# Reading the interface of a minibinder for a DUF3303 protein

The target was a DUF3303 domain-containing protein from Methanomicrobia.

Target sequence: MTKYLIKWQKNESLMPADPAMMAKLQLSLLEVARANLKSGKMIDWGSYCDASGGYCIVETNESELFDQILKWYPYISFDAKPVLSVDQVIGAIDKAMIESKPK

Starting minibinder: NPAFAGLSPIQRSLAEDLAEFAAFMVDDVAEEMPNEELAEELEQEALEIVVEVLQENPGQHHMPDLIFLVREKLRRLIRRWRRRARRQ

Predicted structure:
Amino acid sequence: MTKYLIKWQKNESLMPADPAMMAKLQLSLLEVARANLKSGKMIDWGSYCDASGGYCIVETNESELFDQILKWYPYISFDAKPVLSVDQVIGAIDKAMIESKPK
Amino acid sequence: NPAFAGLSPIQRSLAEDLAEFAAFMVDDVAEEMPNEELAEELEQEALEIVVEVLQENPGQHHMPDLIFLVREKLRRLIRRWRRRARRQ
């Protein structure tokens, strides 16, 4: 299991031109996000204020993440980065400082 | 899942994700039911909607389109169940 920072973006050219249909689709996708937050599949979710895209935080494995990305392509594209917690970073720095101590 | 027996392998993978969404959508209403038998009946009807949408759209593999279709039917299901409860 790896924690990922994911940046998502909707492909505007594939979205409905009709504003009412666009609103219904957006609400449907937001309800999926709420479901994933409630179940714990998604740790956090956010939209940028300018509606250009957003982020989410998930904990999963690489193959399962890719399978999910393929289900949403090409409507939604993703940039996925594995990330470390603050404690993991502190631990790595502490270890490096101990091993590099001068005599 | 036995409800998914008539689905292709790719449809079964989609159905698993859609079923989780469907369960989320009806969860509040199912908790409001007076007994577990009615809650299970509602949950089963929600699964039948997922299967129905996939069978009606056998070439559709895009989650945004499928979620939209399932949600529309689920909202109508929820309204029917709440209306029936009020007629008691």

All structures and effects described here are a model's predictions, and none has been checked by experiment.

## Where the binder's helices met the target

The first mutant carried E20I, in helix 1 of the binder, and was predicted to bind far better than the starting design. The starting design could not be placed reliably on the target, whereas the mutant had a defined pose, with I20 resting against target A35. Glutamate is costly to bury without a charged partner, so a hydrophobic side chain probably suited this small nonpolar surface better. The mutant became the working design.

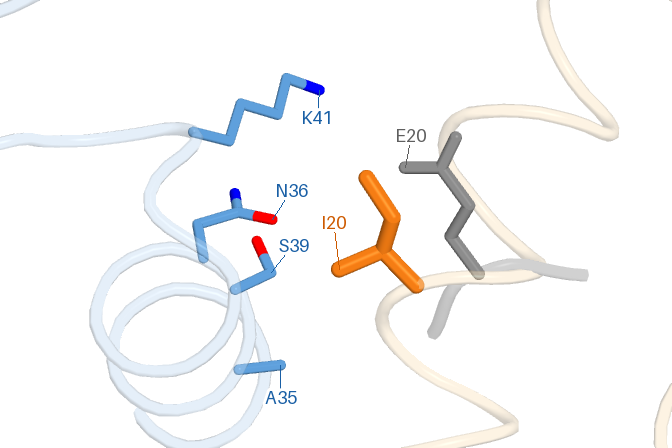
E20I, with the old side chain in gray, the new one in orange, and target A35, N36, S39 and K41 in blue. These views use one predicted model apiece and draw its polar contacts as dashes; only those that persist from model to model count as bonds in the text.

R71I, in helix 3, was predicted to weaken binding greatly. Binder R71 had lain against target S28, hydrogen-bonded to it and formed a salt bridge with target E31. Isoleucine can make neither polar interaction, and it touched target M21 in a shifted pose. Helix 1 gained some packing but lost the hydrogen bonds from binder S13 to target K71 and the salt bridge from binder D17 to target K41, apparently a poor trade.

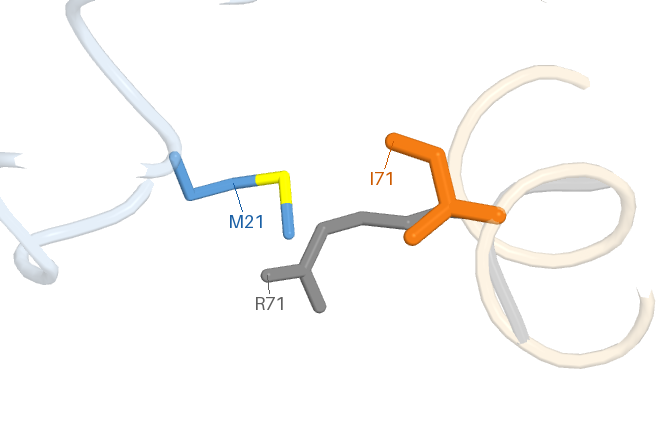
R71I beside target M21, with the old binder overlaid on the new pose.

The helix 1 pair L14F and F21V was predicted to bind far worse. Binder L14 had touched target K71, and binder F21 had covered target E31 and V32. The mutant had no dependable pose, so its contacts could not show whether the larger side chain or the smaller one was responsible.

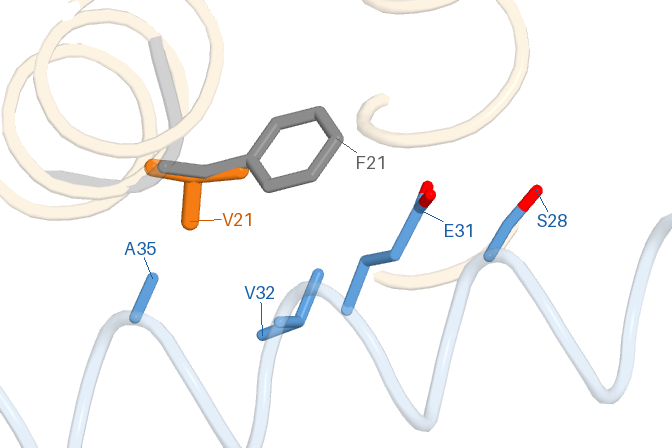
F21V near target S28, E31, V32 and A35, overlaid on the working design's pose.

## Binder position 24 and the loop before helix 3

Combining F24V in helix 1 with H62N in the loop was predicted to weaken binding. Binder F24 had spanned target R34, A35 and K38, but valine reached only the latter two. Binder N62 stayed against target Y75 while losing histidine's hydrogen bond to the backbone of target Y73. Binder I20 and M25 also lost packing, and binder R71 lost its hydrogen bond to target S28. Either mutation could have loosened the fit.

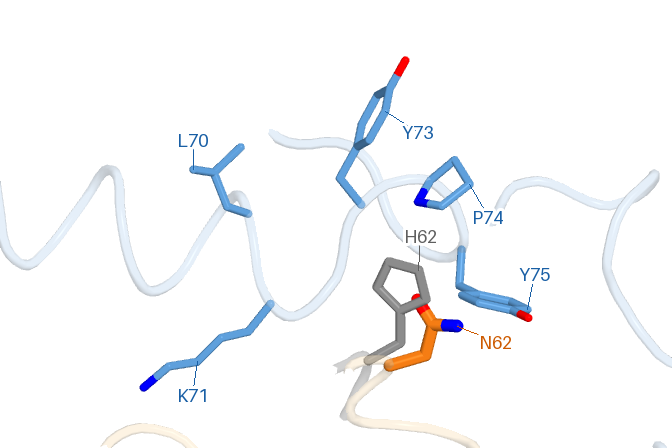
H62N among target L70, K71, Y73, P74 and Y75.

A mutant with F21L, F24I and M25Q in helix 1 and D65H in helix 3 was predicted to bind much worse. The three helix 1 residues had together covered target E31, V32, R34, A35 and K38, while binder D65 had only grazed target Y75. No reliable placement remained. Reshaping so much of one hydrophobic face at once may have been the cause.

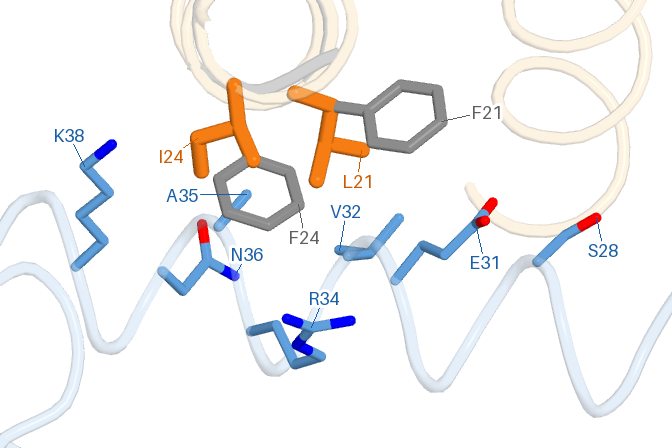
F21L and F24I overlaid on the working design's pose, near target E31, V32, R34, A35 and K38.

## The polar patch on helix 1

Together, S13D and D17L were predicted to weaken binding sharply. Binder S13 had hydrogen-bonded to target K71, and binder D17 had formed salt bridges with target K41 and K71 plus a hydrogen bond to target Q68. The mutant's pose was uncertain. Leucine cannot pair with lysine's charge, and a new acid one helical turn away seemingly did not compensate.

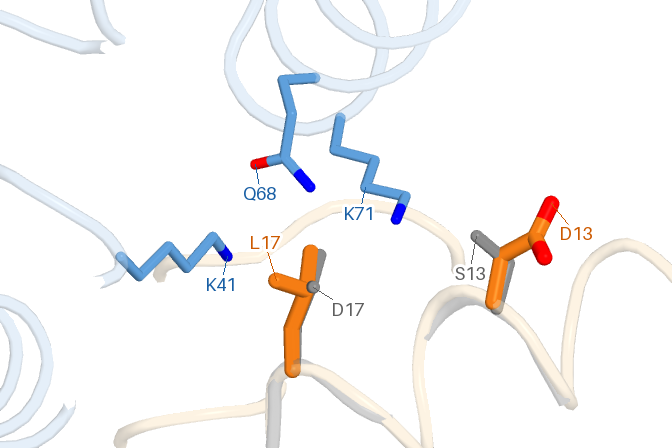
D17L and S13D with target K41, Q68 and K71, overlaid on the working design's pose.

With D17G and F24M, the binder was predicted to bind far worse, and the model could not settle on a pose. Glycine removed the carboxylate between target K41 and K71, and it also tends to destabilize helices. Methionine put a flexible chain where a ring had lain over target R34, A35 and K38. The two effects could not be separated.

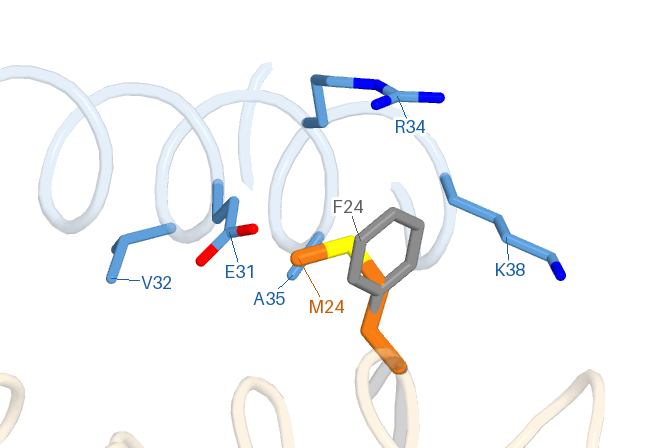
F24M overlaid on the working design's pose, beside target R34, A35 and K38.

The next mutant combined D17E, F24V, H62K and R71K, and it was predicted to bind far worse. Binder E17 kept both salt bridges but lacked the hydrogen bond to target Q68. Binder K62 hydrogen-bonded to the backbone of target L70 and Y73, and binder K71 preserved arginine's interactions with target S28 and E31. Binder V24 missed target R34, and binder M25 left target E31. These modest losses did not readily explain so large a drop.

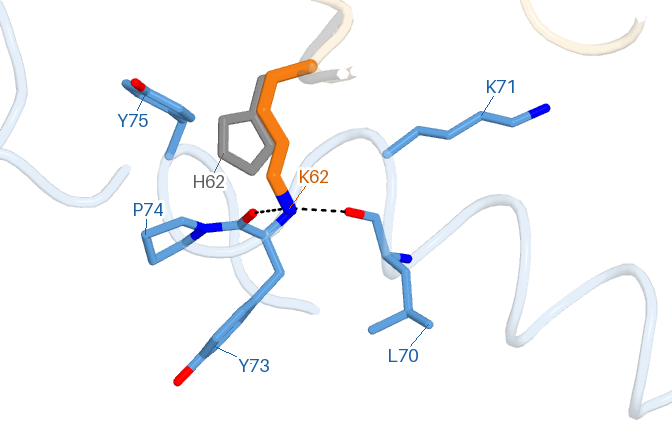
H62K beside target L70, Y73 and Y75.

D17H, I20N and F24Y in helix 1, with P64Y in helix 3, were predicted to weaken binding severely. No trustworthy pose emerged. The mutations removed the acid facing target K41 and K71, made the residue over target A35 polar, and added a hydroxyl to the ring at binder position 24. They also put a bulky aromatic where proline had fitted against target W72 and Y75. Any of these might have contributed.

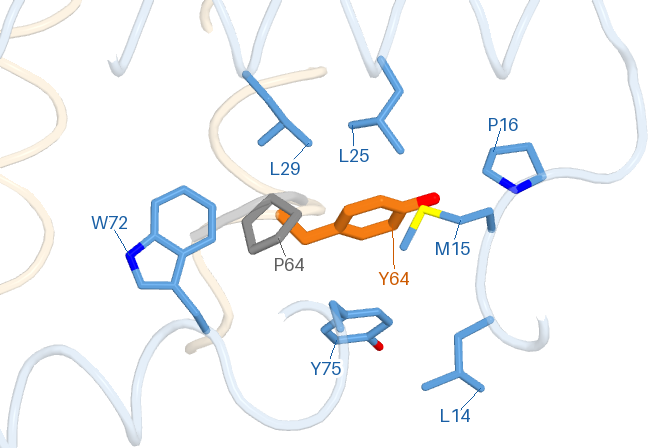
P64Y among target P16, L25, L29, W72 and Y75.

## The first turns of helix 3

A mutant bearing S13D, F24Y, P64E and F68I was predicted to bind much worse. Binder D13 formed a salt bridge with target K71, but binder Y24 no longer reached target K38. In helix 3, E64 touched target L25 and Y75, and I68 exchanged target M21 and K24 for L25. Neither binder position 64 nor I67 still met target W72. Placing a charge beside this hydrophobic patch may have outweighed the new ion pair.

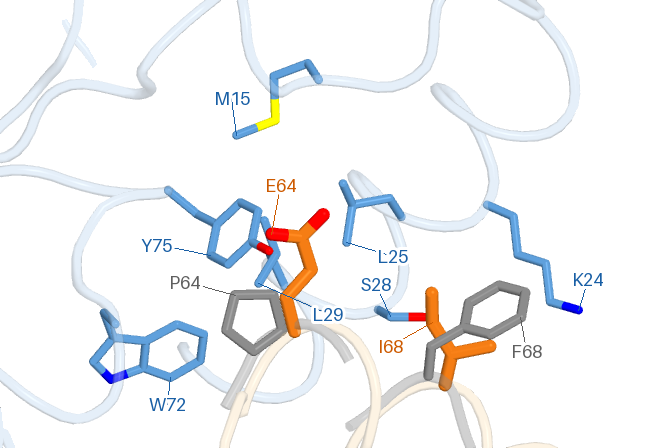
P64E and F68I with target K24, L25, W72 and Y75.

The combination of S13L, P64L, D65F and F68Y was predicted to weaken binding greatly, and it left the binder without a clear position. Binder L13 lacked serine's hydroxyl for bonding to target K71. The other mutations all enlarged side chains, at sites facing target W72, Y75, M21 and K24. The extra bulk may have fitted poorly, though there were no dependable contacts to confirm it.

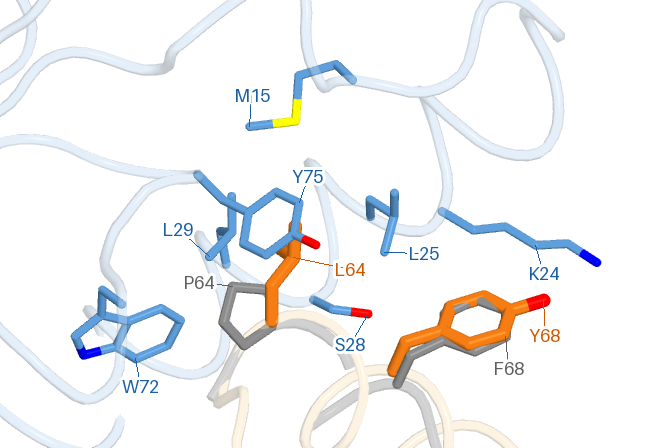
P64L and F68Y near target K24, L25, W72 and Y75.

F21W, D27S, D65L and F68R gave a mutant predicted to bind far worse. Binder D27 had formed a salt bridge with target K38, which serine cannot do. Tryptophan needed more room over target E31 and V32, and arginine brought positive charge to a site facing target M21 and K24. Crowding and repulsion were both plausible, but the pose was too uncertain to tell.

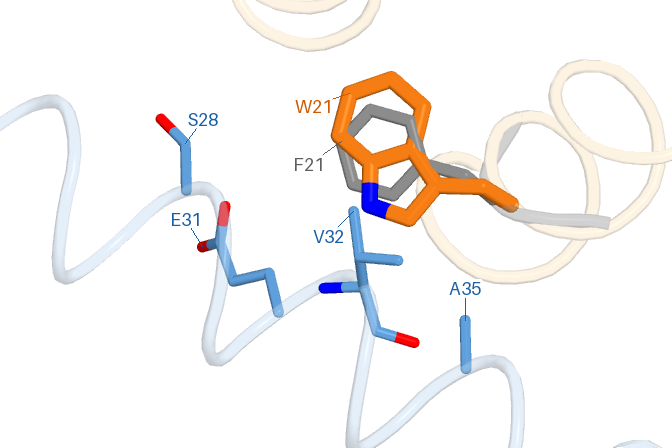
F21W overlaid on the working design's pose, with target S28, E31, V32 and A35.

F4P, L14M, F24A and I67R together were predicted to weaken binding sharply. Binder F4, in a loop, had made no consistent contact, whereas binder L14 and F24 had both touched the target. Binder I67 had nestled among target S28, V32 and W72, a largely nonpolar site likely to resist a long, charged arginine. The mutant could not be placed reliably, and no single mutation could be blamed.

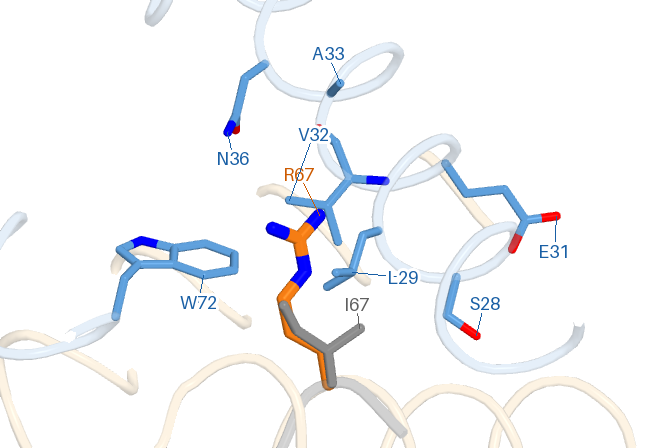
I67R among target S28, L29, V32 and W72, overlaid on the working design's pose.

P64M alone was predicted to bind far worse than the working design. Proline had sat against target W72 and Y75. Methionine kept target Y75 but left W72 for P16 and L25, and the binder shifted. Helix 1 picked up new packing, yet binder S13 lost its hydrogen bonds to target K71 and binder D17 its salt bridge to target K41. The compact proline probably helped align the binder so that both patches could engage at once.

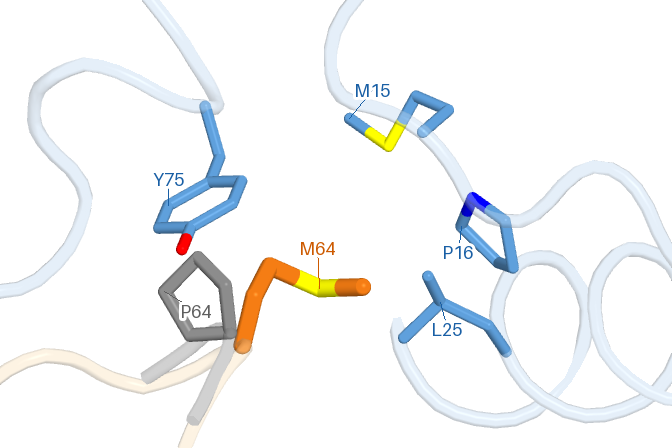
P64M with target M15, P16, L25 and Y75, the old binder overlaid on the new pose.

Pairing L14F in helix 1 with D65P in helix 3 was predicted to strengthen binding. Binder F14 lay against target K71, as leucine had. Binder P65 rested on target Y75, which aspartate had only brushed, and binder I67 gained contact with target L29. Proline is often tolerated in a helix's first turn and sits well on aromatic rings, while phenylalanine offers a broad face to lysine's hydrocarbon chain. Either could explain the gain, and both joined E20I in the working design.

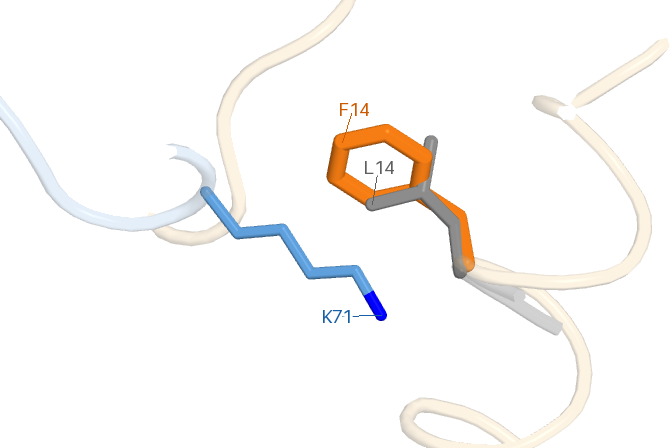
L14F beside target K71.

## Binder positions 67 and 71 and the neighboring helix

On this working design, R71Y was predicted to weaken binding greatly. Arginine had lain across target S28 and E31 and formed a salt bridge with the latter. Tyrosine instead met target M21 and K24, while binder F24 lost target R34 and binder M25 lost target E31. Among these neighbors, the ring apparently could not take over arginine's place.

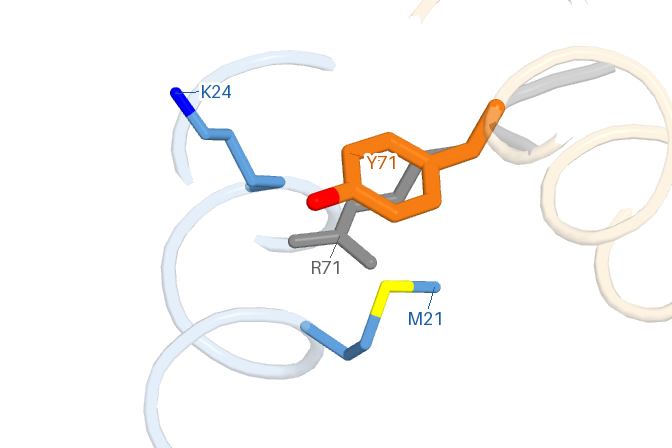
R71Y near target M21 and K24, with the old binder overlaid on the new pose.

The mutant with S13D, D17E, F24S and I67T was predicted to bind worse. Binder D13 replaced serine's hydrogen bonds to target K71 with a salt bridge, and binder E17 retained aspartate's polar partners. Binder S24 touched only target A35, and binder T67 kept target S28 and V32 but lost L29 and W72. The likeliest cost was packing lost with too little to replace it.

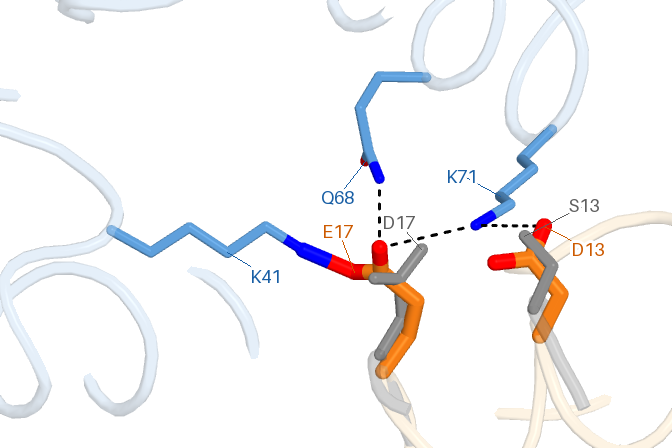
D17E and S13D facing target K41, Q68 and K71.

Carrying S13R and M25Y in helix 1 and I67L and R71L in helix 3, another mutant was predicted to bind far worse. Binder R13 put a positive charge where serine had hydrogen-bonded to target K71, and binder L71 could not keep the salt bridge to target E31. Tyrosine added bulk where binder M25 had touched target E31, while I67L changed the branching of a side chain seated among target S28, L29, V32 and W72. The charge changes were plausible causes, but without a reliable pose the explanation stayed open.

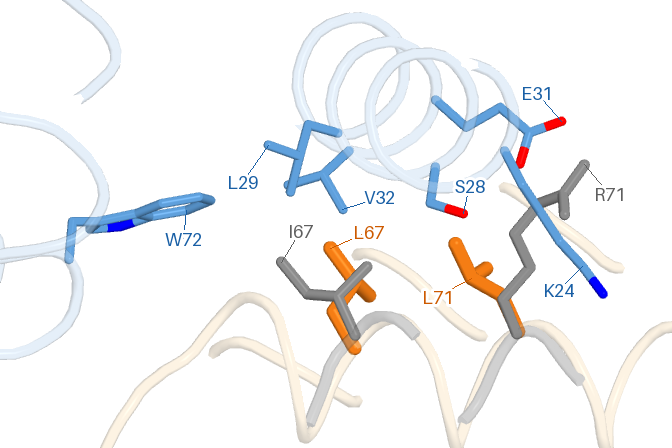
I67L and R71L overlaid on the working design's pose, near target S28, L29, E31, V32 and W72.

F21V and F24S in helix 1, with I67T and R71Y in helix 3, were predicted to strengthen binding. Binder V21 touched target A35 as well as E31 and V32. Binder S24 stayed on target A35 and hydrogen-bonded to target K38, and binder T67 met target S28, L29 and V32, though not W72. Binder Y71 gave up the salt bridge but lay across target L27, S28 and E31.

All four mutations were carried forward, although each had earlier appeared in a mutant predicted to bind worse. Perhaps the smaller side chains let the helices sit closer to the target and made room for tyrosine. The gain could be credited only to the combination.

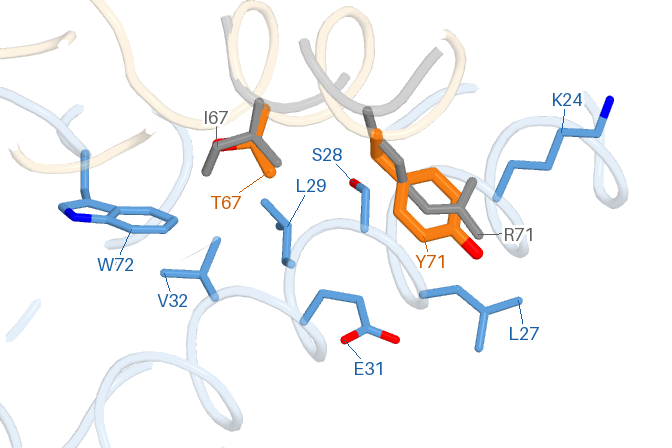
I67T and R71Y with target L27, S28, L29, E31, V32 and W72.

## The interface as a whole

That mutant was the best design overall and was predicted to bind far better than the start, with a well-defined modelled interface. It carried L14F, E20I, F21V, F24S, D65P, I67T and R71Y.

Final minibinder: NPAFAGLSPIQRSFAEDLAIVAASMVDDVAEEMPNEELAEELEQEALEIVVEVLQENPGQHHMPPLTFLVYEKLRRLIRRWRRRARRQ

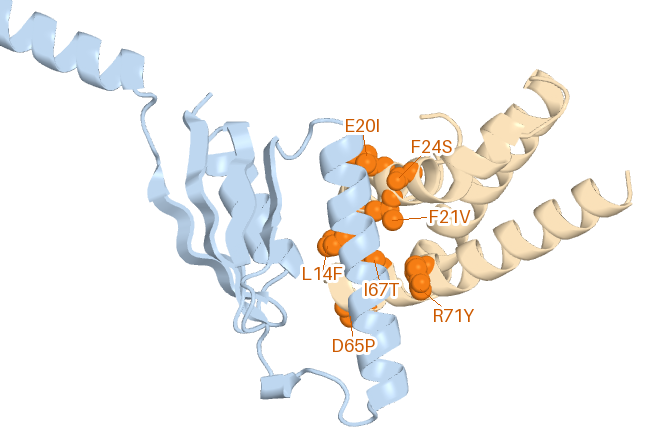
The final complex, with the target in pale blue, the binder in pale orange, and the side chains that differ from the start as orange spheres.

On the binder's helix 1, the predictions favored a hydrophobic residue at position 20, over target A35, where E20I was the only gain traced to a single mutation. Nearby they favored a polar anchor, with binder S13 hydrogen-bonded to target K71 and the acid D17 engaging target K41, Q68 and K71. Binder F14 added nonpolar contact with target K71, binder M25 lay on target E31, and binder D27 paired with target K38.

Around the start of helix 3, the favored arrangement had binder H62 hydrogen-bonded to the backbone of target Y73, and binder M63 against target V32, K71 and W72. Compact prolines at binder positions 64 and 65 covered the aromatic patch of target W72 and Y75, while the ring of binder F68 lay over target M21, K24 and L25. Binder positions 21, 24, 67 and 71 were best treated as a set: arginine was preferred at 71 alongside F21, F24 and I67, whereas tyrosine suited the smaller V21, S24 and T67.

The predictions argued most directly against lengthening the side chain at binder position 64, and against removing the charge at 71 without reshaping its neighbors. Losing the acid at binder position 17, or placing arginine at 13, 67 or 68, also looked unfavorable, though those mutations were seen only in combination with others.